# Antibody variants against the YdaS antitoxin

The target is YdaS, the antitoxin of the YdaST toxin-antitoxin system from Sphingomonadales.

Target sequence: MSARETLIRVAAERGESLSQLSLKVGRSPGYLARYVARGSPRRLPDLERRHLAIVLELDERLLGARDPWAPGEPV

Starting antibody Fv, with its heavy (H:) and light (L:) chains each numbered sequentially: VH: EVQLVESGAEVKKPGSSVKVSCKASGYTFSDYAMHWVRQAPGQGLEWMGGILLLLGTAYYAQKFQGRVTITADESTSTAYMELSSLRSEDTAVYYCAREDVTTSGFSPVWGQGTTVTVSS VL: QSALTQPASVSGSLGQSVTISCTGTSSDMGDGSEVSWYQQHPGKAPNLMIYEDTRASGVSNRFSGSKSGNTASLTISGLQAEDEADYYCSSFPSLDKYVFGGGTKLTVL

Backbone model:
Amino acid sequence: MSARETLIRVAAERGESLSQLSLKVGRSPGYLARYVARGSPRRLPDLERRHLAIVLELDERLLGARDPWAPGEPV
Amino acid sequence: EVQLVESGAEVKKPGSSVKVSCKASGYTFSDYAMHWVRQAPGQGLEWMGGILLLLGTAYYAQKFQGRVTITADESTSTAYMELSSLRSEDTAVYYCAREDVTTSGFSPVWGQGTTVTVSS
Amino acid sequence: QSALTQPASVSGSLGQSVTISCTGTSSDMGDGSEVSWYQQHPGKAPNLMIYEDTRASGVSNRFSGSKSGNTASLTISGLQAEDEADYYCSSFPSLDKYVFGGGTKLTVL
């Protein structure tokens, strides 16, 4: 399941609109709708993806994060 | 109605600090990021930084890293920007701004601006 | 010191069209960057005109924005006297990077 498909499914399960989630990660309300519908951005930037994973209580990898280069790392 | 009201004009000496406040009303304060943008006389707009209120995380433009601190007080719906080690080139109008798009369009909200003058 | 390059000034006659360009690096203007256009009259805070491909509420359809590669363009058709102002583009590629163009003074002749 793609990161975009996961976002749509989990947002619906949580009763969260894409515009509300966009605001929660520090972006304009249209940001995640454009990501989902147009693939712009093609991949979510690292900070927005991490914040989105926190808000949705998801593993960041389900939103397209690659495995960390070091275990359990903050930087 | 959404409003951002900034603190009054300030005159400061070089080497001192200034703290500008931005009181928000008419919306759920913690749901939106708040940004700080300045404009020196006759010059363009310059982003200083912003705060993602939901997570309490502030981000700063590289130019201001180490001199600017952006905070917020949710109980008063007020954001703050503190700029330290002031120089004459920090003379500017300082704006708080909230970017937002409603489902029928978008209309960002800017504060009225706070004039900070740094003179010896 | 602007991250985005705009012409310093443009001019046009009443009723004509003008285009203001805004160019940056791929890191500033690339995929996923949110690009906006602001109008500023003297002594006032900036007004949002265009966000991505959307006009802000109450903005005339005479204003349109587009982006190709690392260049965004604001086009104003049917120029009116009140369009005389400073125009800024901005780009928001990531949460820690929000950049403005140097501004363009539009003169209506």

All structures and changes in binding described here are computed, and none has been checked by experiment.

## The light-chain loops

What does the swap L:S33→A in CDR-L1 do?

It is predicted to improve binding. Neither serine nor alanine keeps a steady contact with the target, so the contacts do not explain the gain. This variant becomes the template, the best design so far, on which the next step builds.

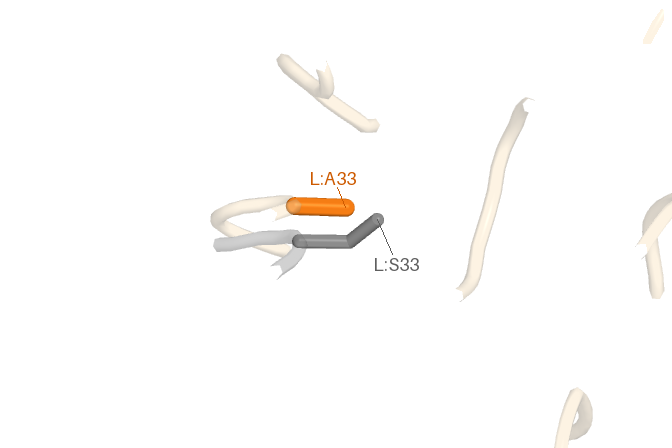
L:S33→A, with the old side chain gray and the new one orange; target residues, blue in close-ups, are too distant to appear here. Each close-up shows one of several predicted models, with close polar atoms joined by dashes; the text follows the consensus of the predictions, so the two can differ.

How does L:S94→R in CDR-L3 fare?

The predicted effect is strongly negative, and the template keeps serine. That serine only grazes target R27 and E48, while the arginine variant cannot be placed on the target with confidence. Arginine may be too large for the site, though no reliable structure confirms this.

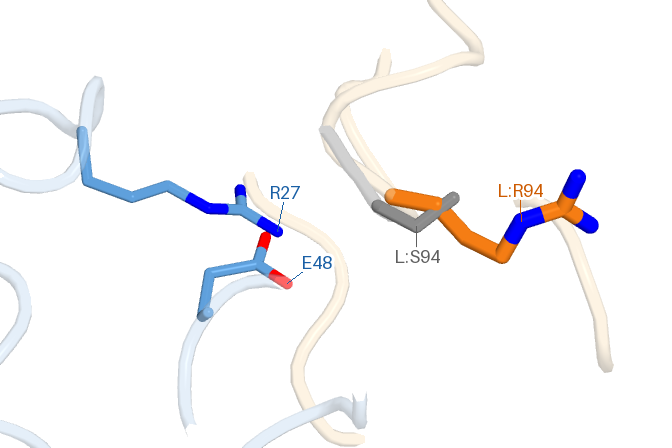
L:S94→R with target R27 and E48, the variant laid onto the template's pose.

What follows from reversing a CDR-L3 charge with L:D96→R?

Predicted binding stays about the same, so the swap is not kept. Aspartate and arginine both rest against target L47. Neither forms a salt bridge in this template, which may be why the charge makes so little difference.

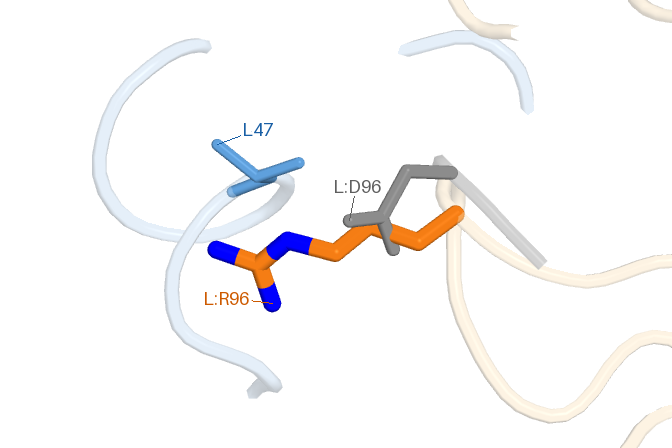
L:D96→R beside target L47.

What happens with L:S94→T in the same loop?

The modelled interaction is essentially unchanged, and serine stays. Threonine leans on target P45, where serine lightly brushes target R27 and E48. The position seems to have room for an extra methyl group without profiting from it.

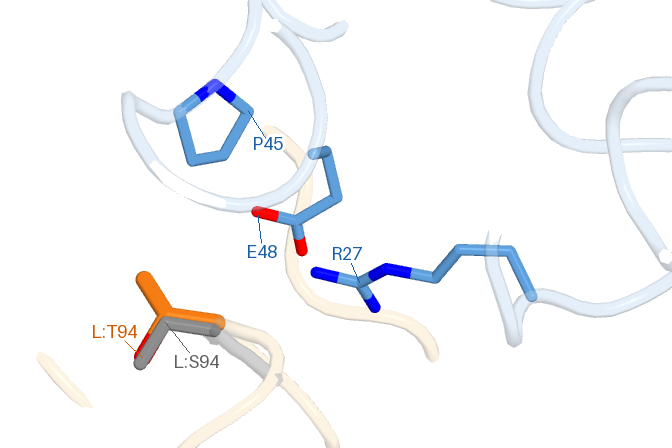
L:S94→T with target R27, P45 and E48.

Further along CDR-L3, what is the effect of L:Y98→K?

The modelled interaction gets stronger, and lysine joins the template. Neither residue touches the target steadily. Elsewhere, H:Y32 and H:V101 let go of target L23, and H:F106 leaves target P29. These losses do not account for an improvement, so an indirect effect on loop shape or charge is only a possibility.

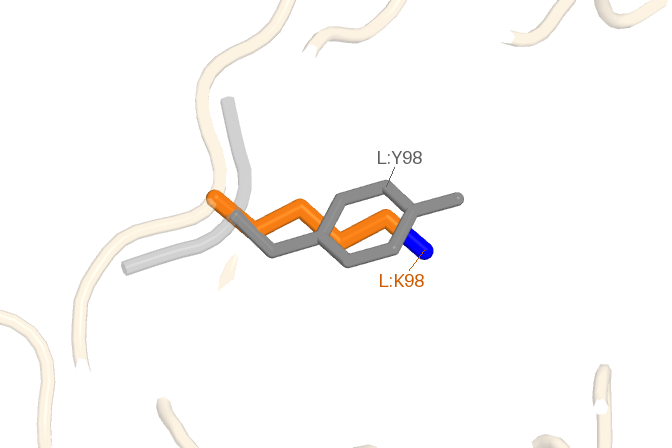
L:Y98→K, with no target residue near enough to draw.

## The heavy-chain loops and CDR-L1

How does the design respond to H:T57→V in CDR-H2?

The predicted effect is neutral, leaving the template as it is. Threonine skims target H51, and the similarly sized valine skims target H51 and V75. With contact this faint, exchanging a hydroxyl for a methyl group appears to matter little.

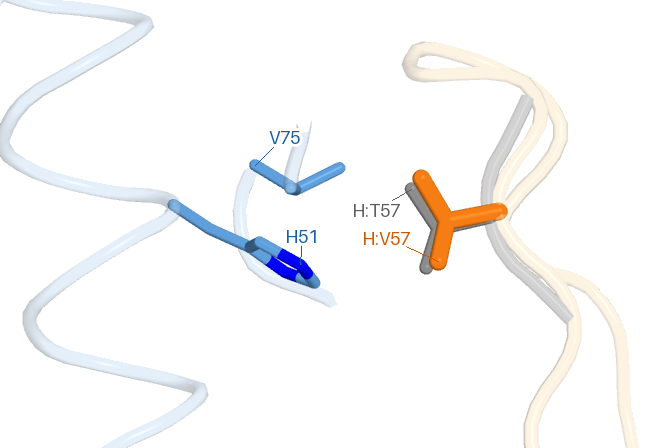
H:T57→V near target H51 and V75.

What comes of L:G32→V in CDR-L1?

This swap is predicted to impair binding and is dropped. Glycine lies just within reach of target R27, Y31, S40 and P41, whereas valine presses against target Y31 and P45. The added nonpolar contact does not pay, perhaps because the loop relies on glycine's small size or backbone freedom.

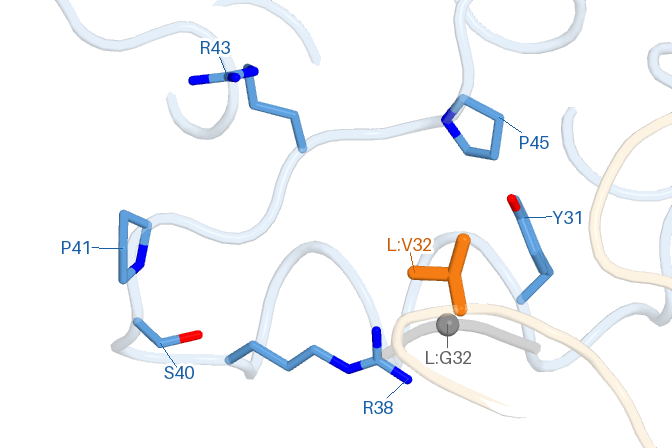
L:G32→V among target Y31, R38, S40, P41, R43 and P45.

In CDR-H3, what does H:T103→W change?

Predicted binding hardly moves, and threonine remains. Its glancing contacts with target S19, L23 and P29 give way to a light touch of tryptophan on P29, while H:V101 loses its own contact with that proline. The large ring apparently finds no pocket to fill.

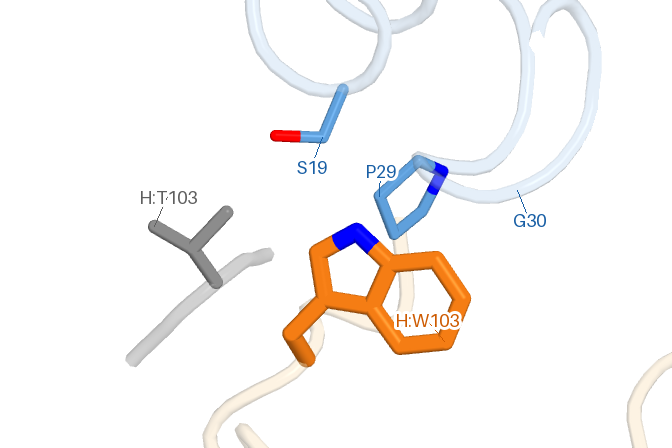
H:T103→W with target S19, P29 and G30.

And what of its neighbour, with H:T102→L?

The modelled interaction is about as strong as before, so the template stands. Threonine brushes target L23 and P29, and leucine has no lasting target contact, although L:D31 now lies against target R42. Together with the previous step, this suggests that this stretch of CDR-H3 contributes little.

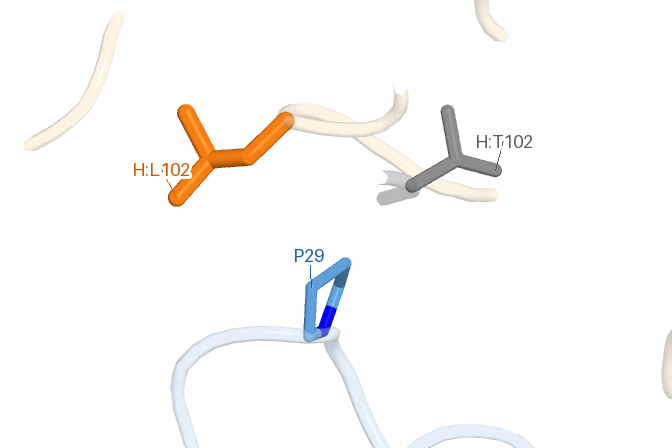
H:T102→L near target P29, the old binder laid onto the new pose.

## Charge and shape in CDR-L1 and CDR-L3

What does the charge reversal L:E34→R do in CDR-L1?

The modelled interaction gets weaker, and glutamate is retained. It forms salt bridges with target R27 and R34, hydrogen-bonds to target S28 and sits against target Y31. Arginine still touches Y31 and bonds to the target backbone at Y31 and S40, but it brings a positive charge up against target R34.

Trading attraction for repulsion is the likely cost. A new salt bridge from L:D53 to target R34 and renewed contact between H:Y32 and target L23 do not make up for it.

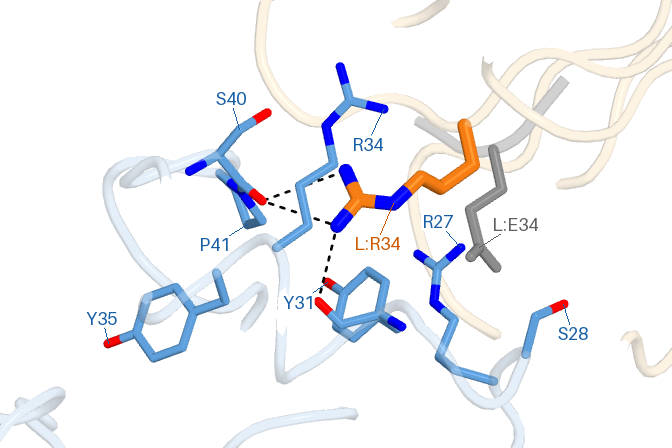
L:E34→R among target R27, S28, Y31, R34, Y35, S40 and P41.

How does L:K98→V in CDR-L3 compare with the template?

Its predicted effect is negative, so lysine stays. Valine, like lysine, has no steady partner on the target. H:Y32 and H:V101 regain target L23, and H:L55 meets target I54, so the contacts again fail to explain the result. Lysine outperforms both tyrosine and valine here, which hints that its charge or flexibility helps indirectly.

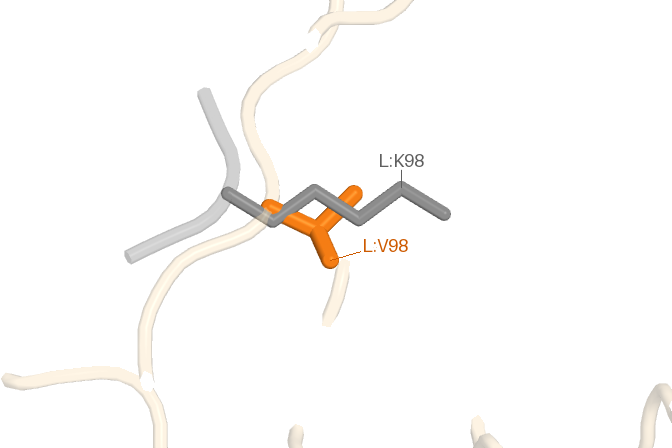
L:K98→V, with no target residue within drawing range.

What does L:D96→R in CDR-L3 do on the present template?

It is predicted to improve binding and is carried forward. Arginine keeps aspartate's contact with target L47 and also reaches target D46, lying against it and forming a salt bridge. That pairing plausibly outweighs the loss of H:Y59's contacts with target L47 and H51, including its hydrogen bond to the histidine.

The same swap is neutral on the earlier template, which differs only in having tyrosine at L:98. A swap's predicted value can therefore depend on a nearby residue that has no steady target contact itself.

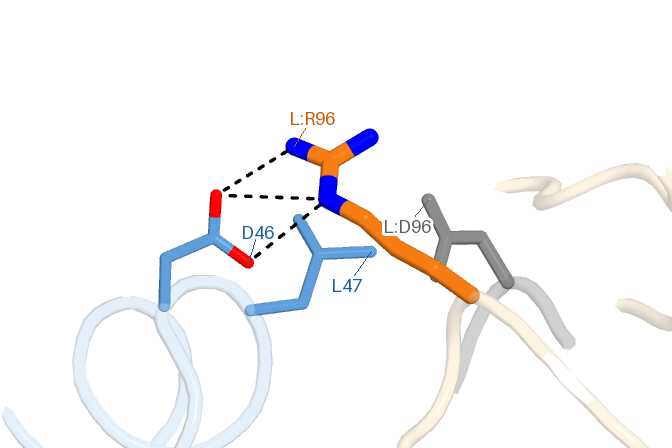
L:D96→R with target D46 and L47.

Back in CDR-L1, how does L:G32→K turn out?

Predicted binding is much weaker, and the swap is discarded. In this template the glycine backbone hydrogen-bonds to target S40, while the lysine variant yields no trustworthy bound arrangement. Since valine also does poorly, the simplest inference is that this spot has little tolerance for a sizeable side chain.

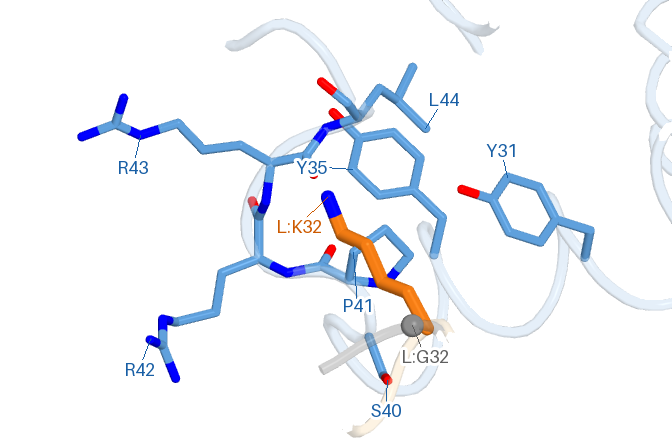
L:G32→K laid onto the template's pose, with target Y31, Y35, S40, P41, R42, R43 and L44.

## CDR-L3 and the light-chain framework

What is the result of L:S94→Y in CDR-L3?

The modelled interaction gets far weaker, so serine is kept. Both residues lie against target P45, and H:Y59 even recovers its contact with target L47, which leaves the drop unexplained by contacts. Size offers a likely reason, since threonine is tolerated here and the much larger arginine and tyrosine are not.

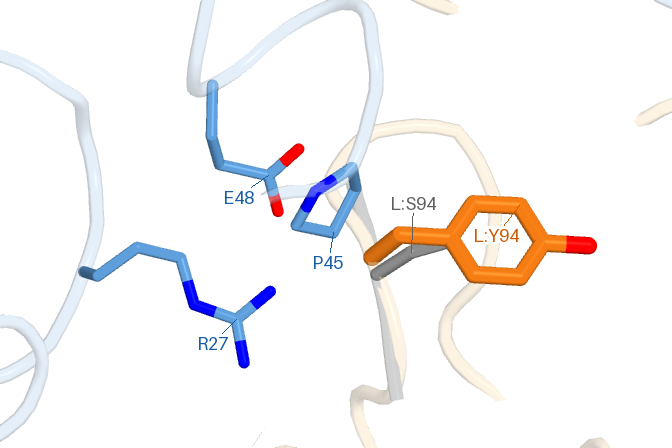
L:S94→Y beside target R27, P45 and E48.

One position along, what does L:L95→H bring?

It is predicted to impair binding severely, and leucine remains. Leucine nestles against target G26, R27, L47 and E48, with a backbone hydrogen bond to E48. Histidine keeps only the packing against L47 and E48. The bond from L:G32 to target S40 also disappears, and H:L54 shifts from target K24 to H51.

New contacts of H:L52 with target L47 and L:E34 with target R27 do not compensate. A flat, polar ring probably cannot fill the space between these target segments as leucine does.

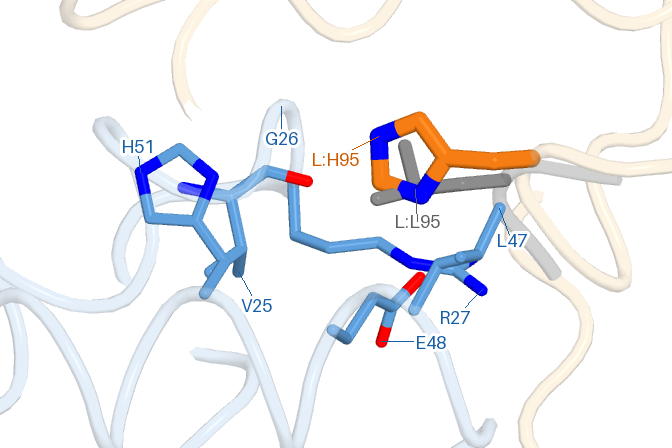
L:L95→H among target V25, G26, R27, L47, E48 and H51.

Where does L:F92→Q, also in CDR-L3, leave the design?

The predicted effect is large and negative, and the template keeps phenylalanine. Both residues hydrogen-bond through their backbone to target R27, but only phenylalanine also lies against it. An aromatic face suits an arginine side chain, and its loss probably explains the decline, even though L:E34 gains contact with target R27 and a bond to the backbone of target S28.

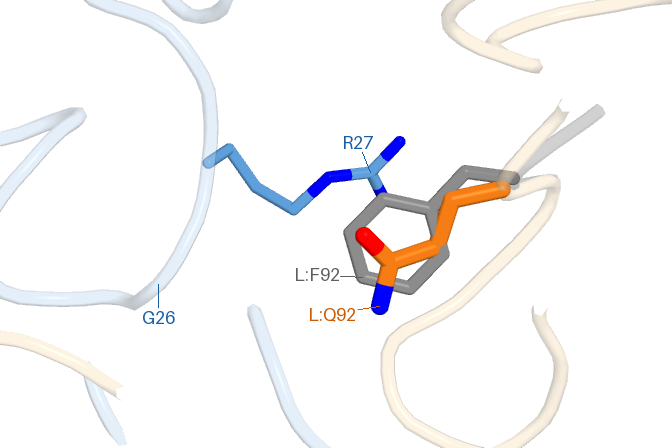
L:F92→Q with target G26 and R27.

What about the framework swap L:Y51→S?

The modelled interaction weakens, so tyrosine stays. Its ring rests on target S28, which the short serine scarcely reaches. The lost packing is the likely cause, a reminder that framework residues can belong to the binding surface. L:E34 again adds contacts with target R27 and the S28 backbone without offsetting the loss.

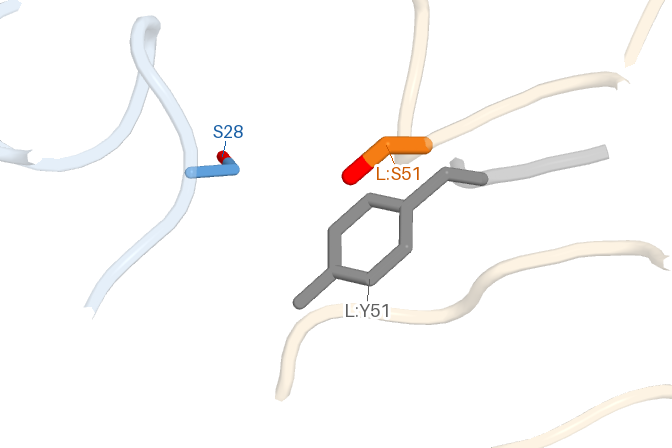
L:Y51→S beside target S28.

## The whole interface

The best design combines L:S33→A, L:Y98→K and L:D96→R, and is predicted to bind far better than the starting antibody, with a confidently modelled interface.

Its sequence is: VH: EVQLVESGAEVKKPGSSVKVSCKASGYTFSDYAMHWVRQAPGQGLEWMGGILLLLGTAYYAQKFQGRVTITADESTSTAYMELSSLRSEDTAVYYCAREDVTTSGFSPVWGQGTTVTVSS VL: QSALTQPASVSGSLGQSVTISCTGTSSDMGDGAEVSWYQQHPGKAPNLMIYEDTRASGVSNRFSGSKSGNTASLTISGLQAEDEADYYCSSFPSLRKKVFGGGTKLTVL

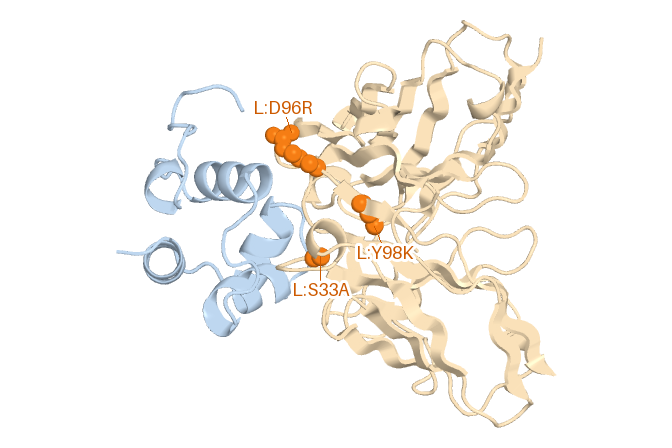
The final complex, with the target pale blue, the binder pale orange and the side chains that differ from the start as orange spheres.

The predictions favor a binder that grips this target largely through its light chain. Around target R27, S28 and R34, they favor an acidic L:E34 to pair with the arginines, an aromatic L:F92 against R27 and the ring of L:Y51 against S28. Toward target D46, L47 and E48, they favor the nonpolar L:L95 and a long, positive L:R96, whose benefit appears with L:K98 in place. L:A33 and L:K98 are preferred although neither holds the target directly.

In the heavy chain, H:L52, H:L54 and H:L55 cover target K24, V25 and H51, but no swap tests them, nor L:D31 at target P41 and R42. H:T57 hydrogen-bonds to target H51 in the final model, though valine does about as well on an earlier template. Larger nonpolar residues at H:102 and H:103 bring no predicted gain.

The predictions also favor keeping glycine at L:32 and a small residue, serine or threonine, at L:94. They argue against bulk at either position, a positive charge at L:34, polar replacements for L:F92 or L:L95, and trimming L:Y51 to serine.